Student: How does an antibody grip a surface where exposed strands mix carboxylates, backbone groups and nonpolar side chains? Covering the polar groups strips away their water, so they need new partners. That is the problem at this site on a PadR family transcriptional regulator from Deinococcus.

The target sequence is: MNPLKSGTLDLALLAALQDQPRYGLDILRHVNERSGGLFDLREGSLYPALHRLVKAGWIESDWQPSDRGGAPRKVYQLTDDGREALHAKRQEWQTLRGALDALLIRALLRRTPTRRSA

The starting antibody Fv is: VH: EVQLVQSGAEVKKPGSSVKVSCKASGGTFSGYSISWVRQAPGQGLEWMGAIEIIYGTTNYAQKFQGRVTITADESTSTAYMELSSLRSEDTAVYYCARGTWFGLSLKYWGQGTLVTVSS VL: NFMLTQPHSVSESPGKTVTISCTRSSGNIGYANVQWYQQRPGSAPTTVIYEDVFRFSGVPDRFSGSIDSSSNSASLTISGLKTEDEADYYCQSADVFLKQIVFGGGTKLTVL

Folding the sequences together gives this model.
Amino acid sequence: MNPLKSGTLDLALLAALQDQPRYGLDILRHVNERSGGLFDLREGSLYPALHRLVKAGWIESDWQPSDRGGAPRKVYQLTDDGREALHAKRQEWQTLRGALDALLIRALLRRTPTRRSA
Amino acid sequence: EVQLVQSGAEVKKPGSSVKVSCKASGGTFSGYSISWVRQAPGQGLEWMGAIEIIYGTTNYAQKFQGRVTITADESTSTAYMELSSLRSEDTAVYYCARGTWFGLSLKYWGQGTLVTVSS
Amino acid sequence: NFMLTQPHSVSESPGKTVTISCTRSSGNIGYANVQWYQQRPGSAPTTVIYEDVFRFSGVPDRFSGSIDSSSNSASLTISGLKTEDEADYYCQSADVFLKQIVFGGGTKLTVL
Repeated sequence: MNPLKSGTLDLALLAALQDQPRYGLDILRHVNERSGGLFDLREGSLYPALHRLVKAGWIESDWQPSDRGGAPRKVYQLTDDGREALHAKRQEWQTLRGALDALLIRALLRRTPTRRSA
Repeated sequence: EVQLVQSGAEVKKPGSSVKVSCKASGGTFSGYSISWVRQAPGQGLEWMGAIEIIYGTTNYAQKFQGRVTITADESTSTAYMELSSLRSEDTAVYYCARGTWFGLSLKYWGQGTLVTVSS
Repeated sequence: NFMLTQPHSVSESPGKTVTISCTRSSGNIGYANVQWYQQRPGSAPTTVIYEDVFRFSGVPDRFSGSIDSSSNSASLTISGLKTEDEADYYCQSADVFLKQIVFGGGTKLTVL
């Protein structure tokens, strides 16, 4: 199984847009840098995912003049629905993480007898 | 859900001004732009201008430069379009429309406001 | 500013497919979003297609949008044509540098 399932990638992309609009390549750099390279996101994975999020109505894009001049570039931002989706996905992630932590920690605690009678 | 509700029809004399309101509900008012688009009887859609709510920045179509003023009041989530020096050819239905933050796309439309200019 | 040119009218029979063109006179159509709006008589416009290709909420999947860079044009395609599709259709794009919205002249679709 690819550890970067589409749901996890969607969460990462929405999170990259929570504070400001970004160009596509800036989203890619932000995700890779903040994850320490774990996602290793490429253009070939980025733009299909952005397309999916636009289709869902969670992000929108528009064209702006480039700071470097030349052709305009797309800027992406969250929609109101996207902010709600991000909030919901963050909560789902936190619940899953907490459940797994409890299972893993519980297994370790059962292995460590400590009593006097030993 | 986004909804845009406009003020009612108006009858105006040539040389006067009209101010049409557009009250937005649903979503964050400052998170998008409002455009104004008019349509004369039997004619197509004509963009008049827009306001980027968060910055207060306006852009007007050249045809209307100097006659149109677009404003917004965040406390009431209402945008306004004022057209001055009215002429008979300004008789039209005036629409507000919610666009993207940057104001170059439209998604949600108000119901329209008929403005009739006659003596 | 540039112009967006649409045919004045198109017609086709129920069940068939119609394509409405939208040609940009100058500048690259691929460097601005294209929207399509439907307007029935006496009603406000409603959004059909946004960002070139995406159907707005509630729009049937028989509506589709596309961009042809070689002809500097956009197209709205309606398959499985129904009598309820009879309306005026407008394309819309923008001059990104001047922040000016531009509408096409509109196309009256008749379903015979």

Tutor: Every structure and change in binding we discuss comes from a computer's assessment of modelled interfaces, with nothing measured. H: and L: mark the antibody's heavy and light chains, and residues without a prefix belong to the target. Numbering runs sequentially along each chain and follows no antibody scheme. The baseline is the best design so far.

Student: The first candidate changes H:Trp101 to Asn and L:Asn33 to Leu. What do the original residues do?

Tutor: H:Trp101 rests against Gln77, while L:Asn33 hydrogen-bonds to Asp62, Trp63 and the Ser61 backbone. Predicted binding is about unchanged, so the baseline stays. The antibody sits differently, however, with H:Asn101 grazing Trp58 and Lys89 and L:Leu33 against Gln91. The tie therefore says little about what the original arrangement tolerates.

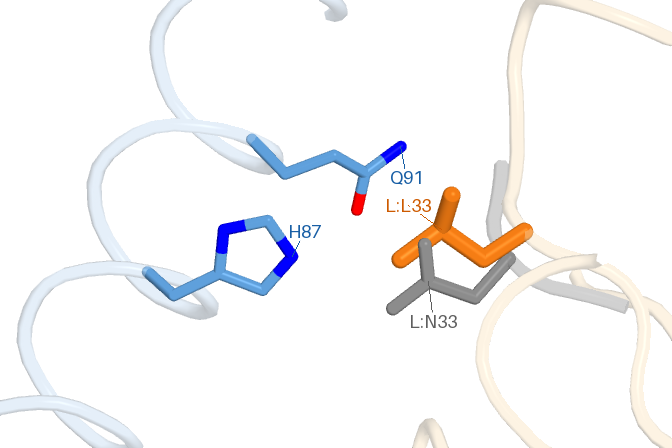
L:Asn33 to Leu is shown near His87 and Gln91, with the old binder laid onto the new pose, the old side chain gray, the new one orange and target residues blue. Only one of the repeated predictions is pictured each time, with dashes for its possible hydrogen bonds; the text follows the consensus of the predictions, so the two can differ.

Student: What about L:Tyr50 to Asn with L:Phe97 to Ile?

Tutor: L:Tyr50, in the framework, hydrogen-bonds to the Val54 backbone, and L:Phe97 in CDR-L3 lies against Pro65 and Pro72. The pair gives a large predicted loss, and no reliable binding geometry emerges. Asparagine may be too short for that bond, and isoleucine lacks a flat face for the prolines, but their effects cannot be separated.

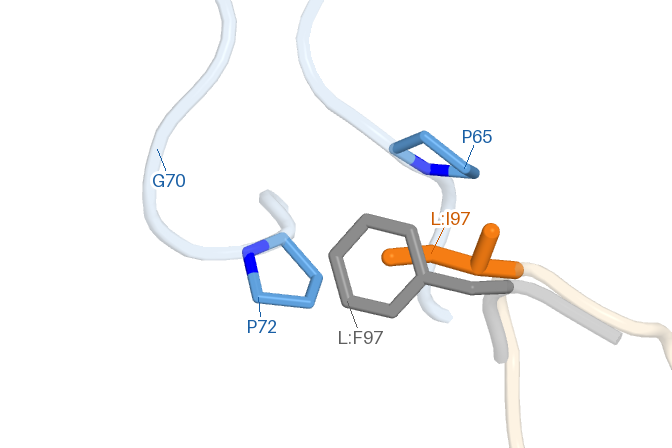
L:Phe97 to Ile is overlaid on the earlier pose beside Pro65, Gly70 and Pro72.

Student: And L:Tyr50 to Val alone?

Tutor: This removes the hydroxyl that reaches the Val54 backbone, and it is predicted to destabilize the complex. The antibody's placement is uncertain. Both replacements here shorten the side chain, suggesting that tyrosine's reach matters, even from outside the CDR loops.

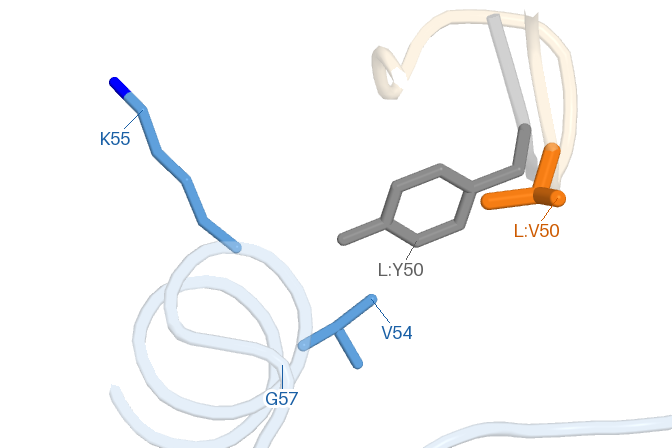
L:Tyr50 to Val appears with Val54, Lys55 and Gly57.

Student: Suppose CDR-L1 takes both L:Gly30 to Arg and L:Tyr31 to Arg.

Tutor: L:Gly30 only brushes Trp63, whereas L:Tyr31 nestles against Trp63, Ala71 and Pro72. The predicted loss is large, with no dependable pose. That mostly nonpolar patch probably suits a ring better than charged groups, although giving up glycine could also strain the loop.

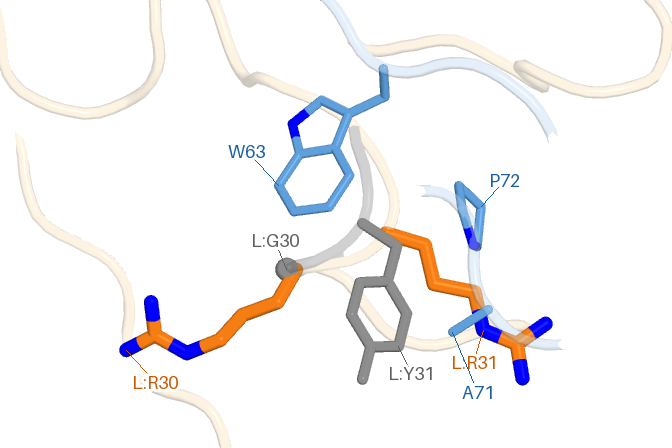
L:Gly30 to Arg and L:Tyr31 to Arg are overlaid on the earlier pose near Trp63, Ala71 and Pro72.

Student: What happens with H:Leu104 to Gly?

Tutor: This CDR-H3 leucine leans on Asp62. Removing its side chain makes little predicted difference, and the baseline stands. The glycine has no consistent target contact and the antibody adopts another pose, so I cannot assume the leucine is idle in the original one.

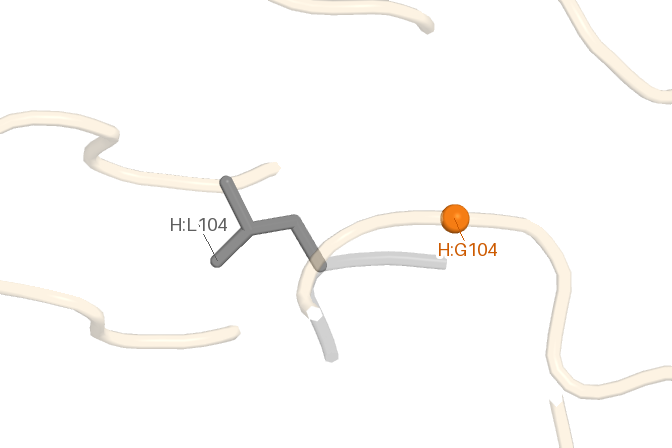
H:Leu104 to Gly is shown with the old binder laid onto the new pose and no target residue close enough to draw.

Student: How does H:Thr28 to Lys fare alongside L:Asn33 to Gly?

Tutor: H:Thr28 in CDR-H1 hydrogen-bonds through its backbone to Asp80, and L:Asn33 in CDR-L1 bonds along the strand from Ser61 to Trp63. Together the replacements bring a predicted loss. In an altered pose, H:Lys28 meets Ala56 and Gly57, while L:Gly33 finds no lasting partner. Losing the strand bonds may contribute, but the earlier leucine candidate loses them too and ties, so the cause remains open.

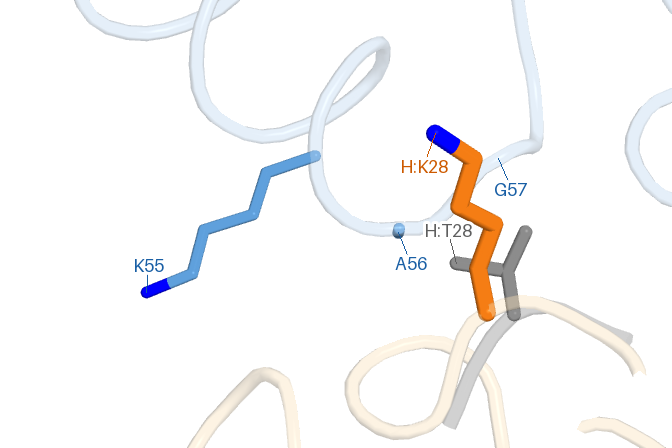
H:Thr28 to Lys appears near Lys55, Ala56 and Gly57, with the old binder laid onto the new pose.

Student: What does L:Glu51 to Ala do?

Tutor: This CDR-L2 glutamate sits against Ser61 and hydrogen-bonds to both its side chain and its backbone. Alanine is predicted to destabilize the complex greatly, leaving the pose unresolved. A methyl group cannot accept hydrogen bonds, so an anchor on the strand is probably lost.

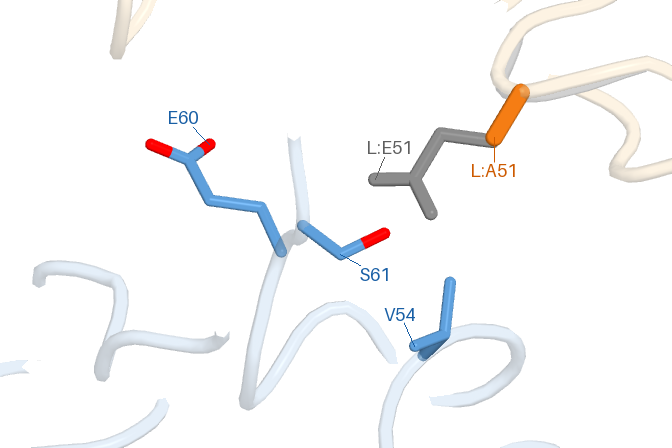
L:Glu51 to Ala is overlaid on the earlier pose beside Val54, Glu60 and Ser61.

Student: And L:Glu51 to Asp?

Tutor: The same Ser61 contacts are at stake, and again there is a large predicted loss without a trustworthy pose. Aspartate keeps the charge but is one methylene shorter. I infer that the carboxylate must reach a particular spot, and that charge alone is insufficient.

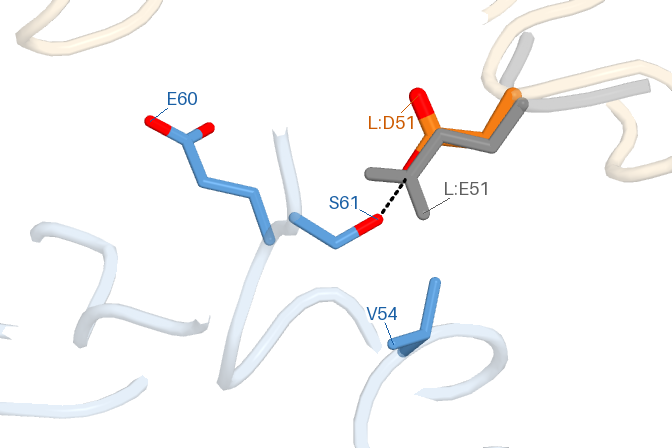
L:Glu51 to Asp appears with Val54, Glu60 and Ser61.

Student: What follows from H:Gly27 to Leu with H:Thr100 to Val?

Tutor: H:Gly27 skims Asp80, while H:Thr100 in CDR-H3 touches Glu60 and hydrogen-bonds to Asp62. This candidate is predicted to destabilize the complex, and its contacts cannot be placed reliably. Valine resembles threonine in shape but offers Asp62 no hydroxyl. That is a plausible cause, though the leucine may share responsibility.

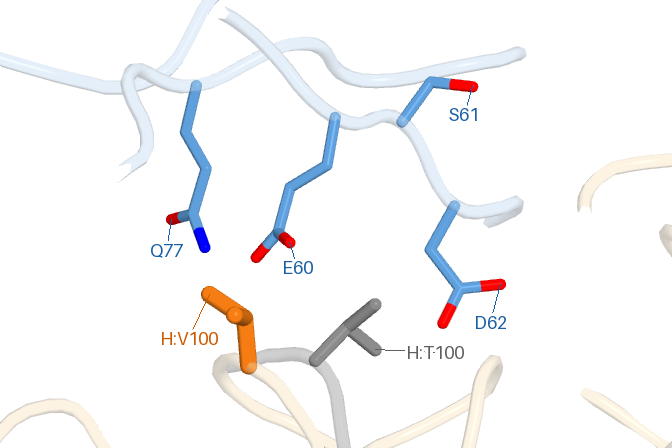
H:Thr100 to Val is overlaid on the earlier pose among Glu60, Ser61, Asp62 and Gln77.

Student: How about H:Glu52 to Gln?

Tutor: This CDR-H2 glutamate has no persistent contact with the target. The replacement yields a predicted gain and enters the baseline. Glutamine has no regular partner either, so contacts do not explain the result. Perhaps removing a negative charge eases longer-range repulsion from a site bearing Glu60, Asp62 and Asp80.

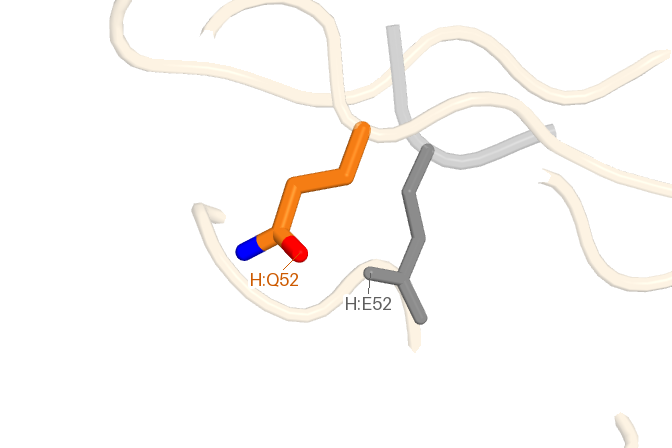
H:Glu52 to Gln is shown with no target residue near enough to draw.

Student: On that baseline, what does H:Phe102 to His do?

Tutor: H:Phe102 in CDR-H3 presses against Asp62, Gln64 and Val75, and its backbone hydrogen-bonds to Asp62. A large predicted loss follows, with no convincing arrangement of the partners. Histidine is aromatic too, but it is smaller and more polar, and probably covers this surface less well.

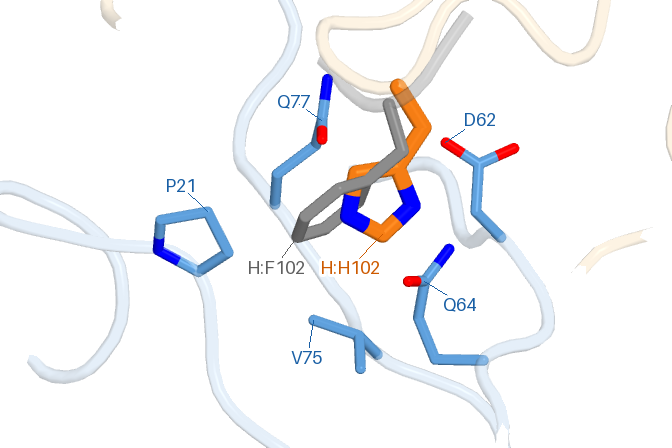
H:Phe102 to His is overlaid on the earlier pose with Pro21, Asp62, Gln64, Val75 and Gln77.

Student: And L:Phe54 to Ser?

Tutor: That CDR-L2 ring lies along a target helix, against His51, Val54 and Lys55. Serine is predicted to destabilize the complex severely, and no clear pose remains. Even a charged residue such as lysine offers nonpolar surface along its side chain, and serine is likely too small and polar to cover this patch.

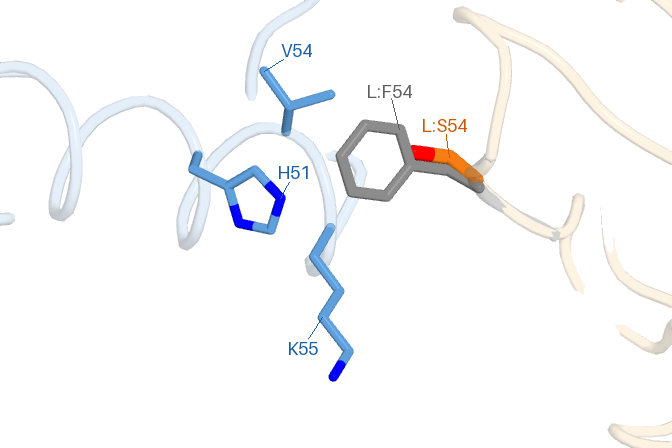
L:Phe54 to Ser is overlaid on the earlier pose beside His51, Val54 and Lys55.

Student: What comes of H:Thr28 to Tyr together with H:Lys107 to Arg?

Tutor: H:Thr28 has its backbone bond to Asp80, and H:Lys107 in CDR-H3 forms a salt bridge with Glu60. The pair is predicted to stabilize the complex, so both join H:Gln52 in the baseline. Those interactions persist, H:Tyr28 now lies against Arg83, and H:Tyr32 gains a hydrogen bond to the Leu78 backbone. The added ring contact may help, as may arginine's broader charged group, but neither replacement is tested alone.

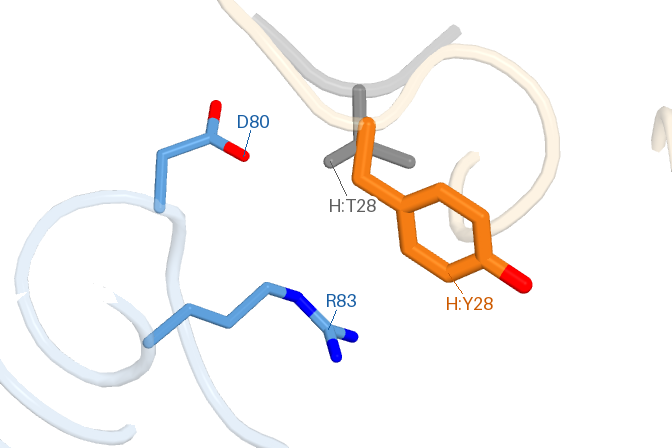
H:Thr28 to Tyr appears with Asp80 and Arg83.

Student: What about H:Trp101 to Arg?

Tutor: In this baseline the tryptophan rests on Pro21 and Gln77, with a hydrogen bond from its backbone to Gln77. The result is a predicted gain, and the replacement is carried forward. Arginine keeps those contacts, despite approaching the like charge of Arg83. Elsewhere, H:Phe102 picks up contact with Pro21 and L:Asn33 gains a hydrogen bond to Ser61, while H:Tyr32 loses its bond to Leu78. Arginine's long stem may stand in for the ring while its charge suits the acidic site overall.

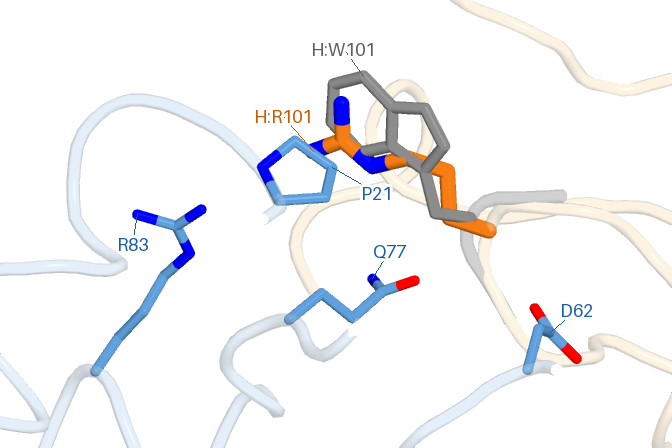
H:Trp101 to Arg appears among Pro21, Asp62, Gln77 and Arg83.

Student: And H:Gly27 to Lys?

Tutor: The glycine makes only glancing contact with Asp80. Predicted binding stays about level, so the baseline is retained. H:Lys27 forms a salt bridge with Glu84. Meanwhile H:Tyr28 gains a hydrogen bond to Glu84 and rests against Asp80, but loses its backbone bond to Asp80. These changes may cancel, and a salt bridge often adds little when water competes for both charges.

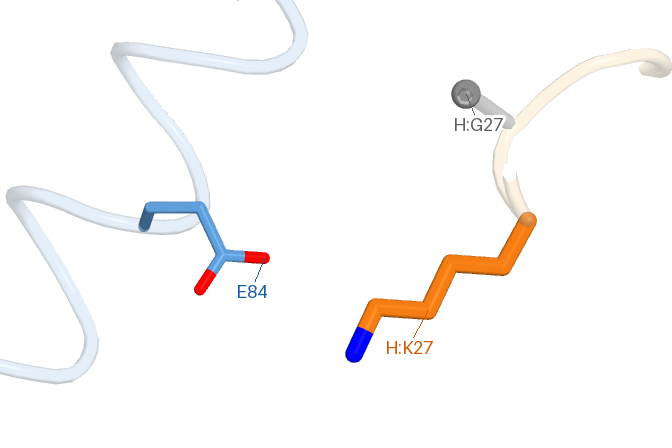
H:Gly27 to Lys is shown near Glu84, with the old binder laid onto the new pose.

Student: Which design comes out best overall?

Tutor: The one combining H:Glu52 to Gln, H:Thr28 to Tyr, H:Lys107 to Arg and H:Trp101 to Arg, with the light chain unchanged. It shows a large predicted gain over the start, and its interface is modelled with confidence.

Its sequence is: VH: EVQLVQSGAEVKKPGSSVKVSCKASGGYFSGYSISWVRQAPGQGLEWMGAIQIIYGTTNYAQKFQGRVTITADESTSTAYMELSSLRSEDTAVYYCARGTRFGLSLRYWGQGTLVTVSS VL: NFMLTQPHSVSESPGKTVTISCTRSSGNIGYANVQWYQQRPGSAPTTVIYEDVFRFSGVPDRFSGSIDSSSNSASLTISGLKTEDEADYYCQSADVFLKQIVFGGGTKLTVL

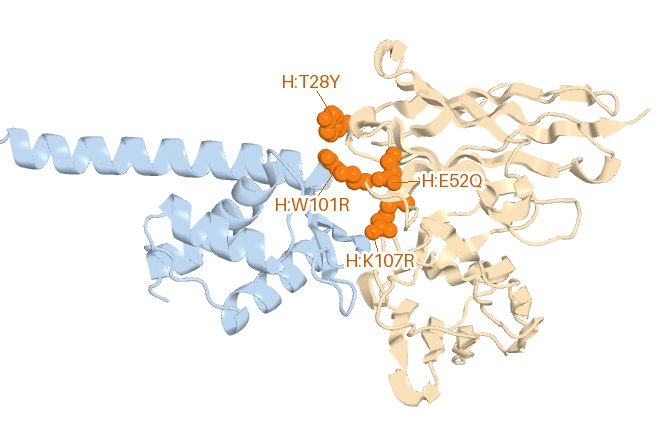
The whole final complex shows the target in pale blue and the binder in pale orange, with side chains that differ from the start as orange spheres.

Student: So what does this target want from a binder?

Tutor: The predictions favor well-placed polar groups along the target strand, flanked by aromatic rings. The clearest cases are glutamate at L:51 reaching Ser61, phenylalanine at H:102 over Val75 and its neighbours, phenylalanine at L:54 on the helix, and tyrosine at L:50 reaching the Val54 backbone. Paired replacements give less direct support for L:Tyr31 and L:Phe97 around Pro72, and for the H:Thr100 hydroxyl at Asp62.

They also favor a more positive heavy chain, with neutral glutamine at H:52 and arginine at H:101. In the final model H:Arg107 pairs with Glu60 and H:Arg98 with Asp80, while H:Tyr28 covers Arg83, although H:Tyr28 and H:Arg107 are supported only together and H:Arg98 is never varied.

Charge still has to suit its position, since lysine at H:27 brings no clear predicted benefit and arginines at L:30 and L:31 together bring a large predicted loss. Above all, the predictions argue against shortening the side chains that reach the target's backbone, or trading the contacting phenylalanines for smaller, polar residues.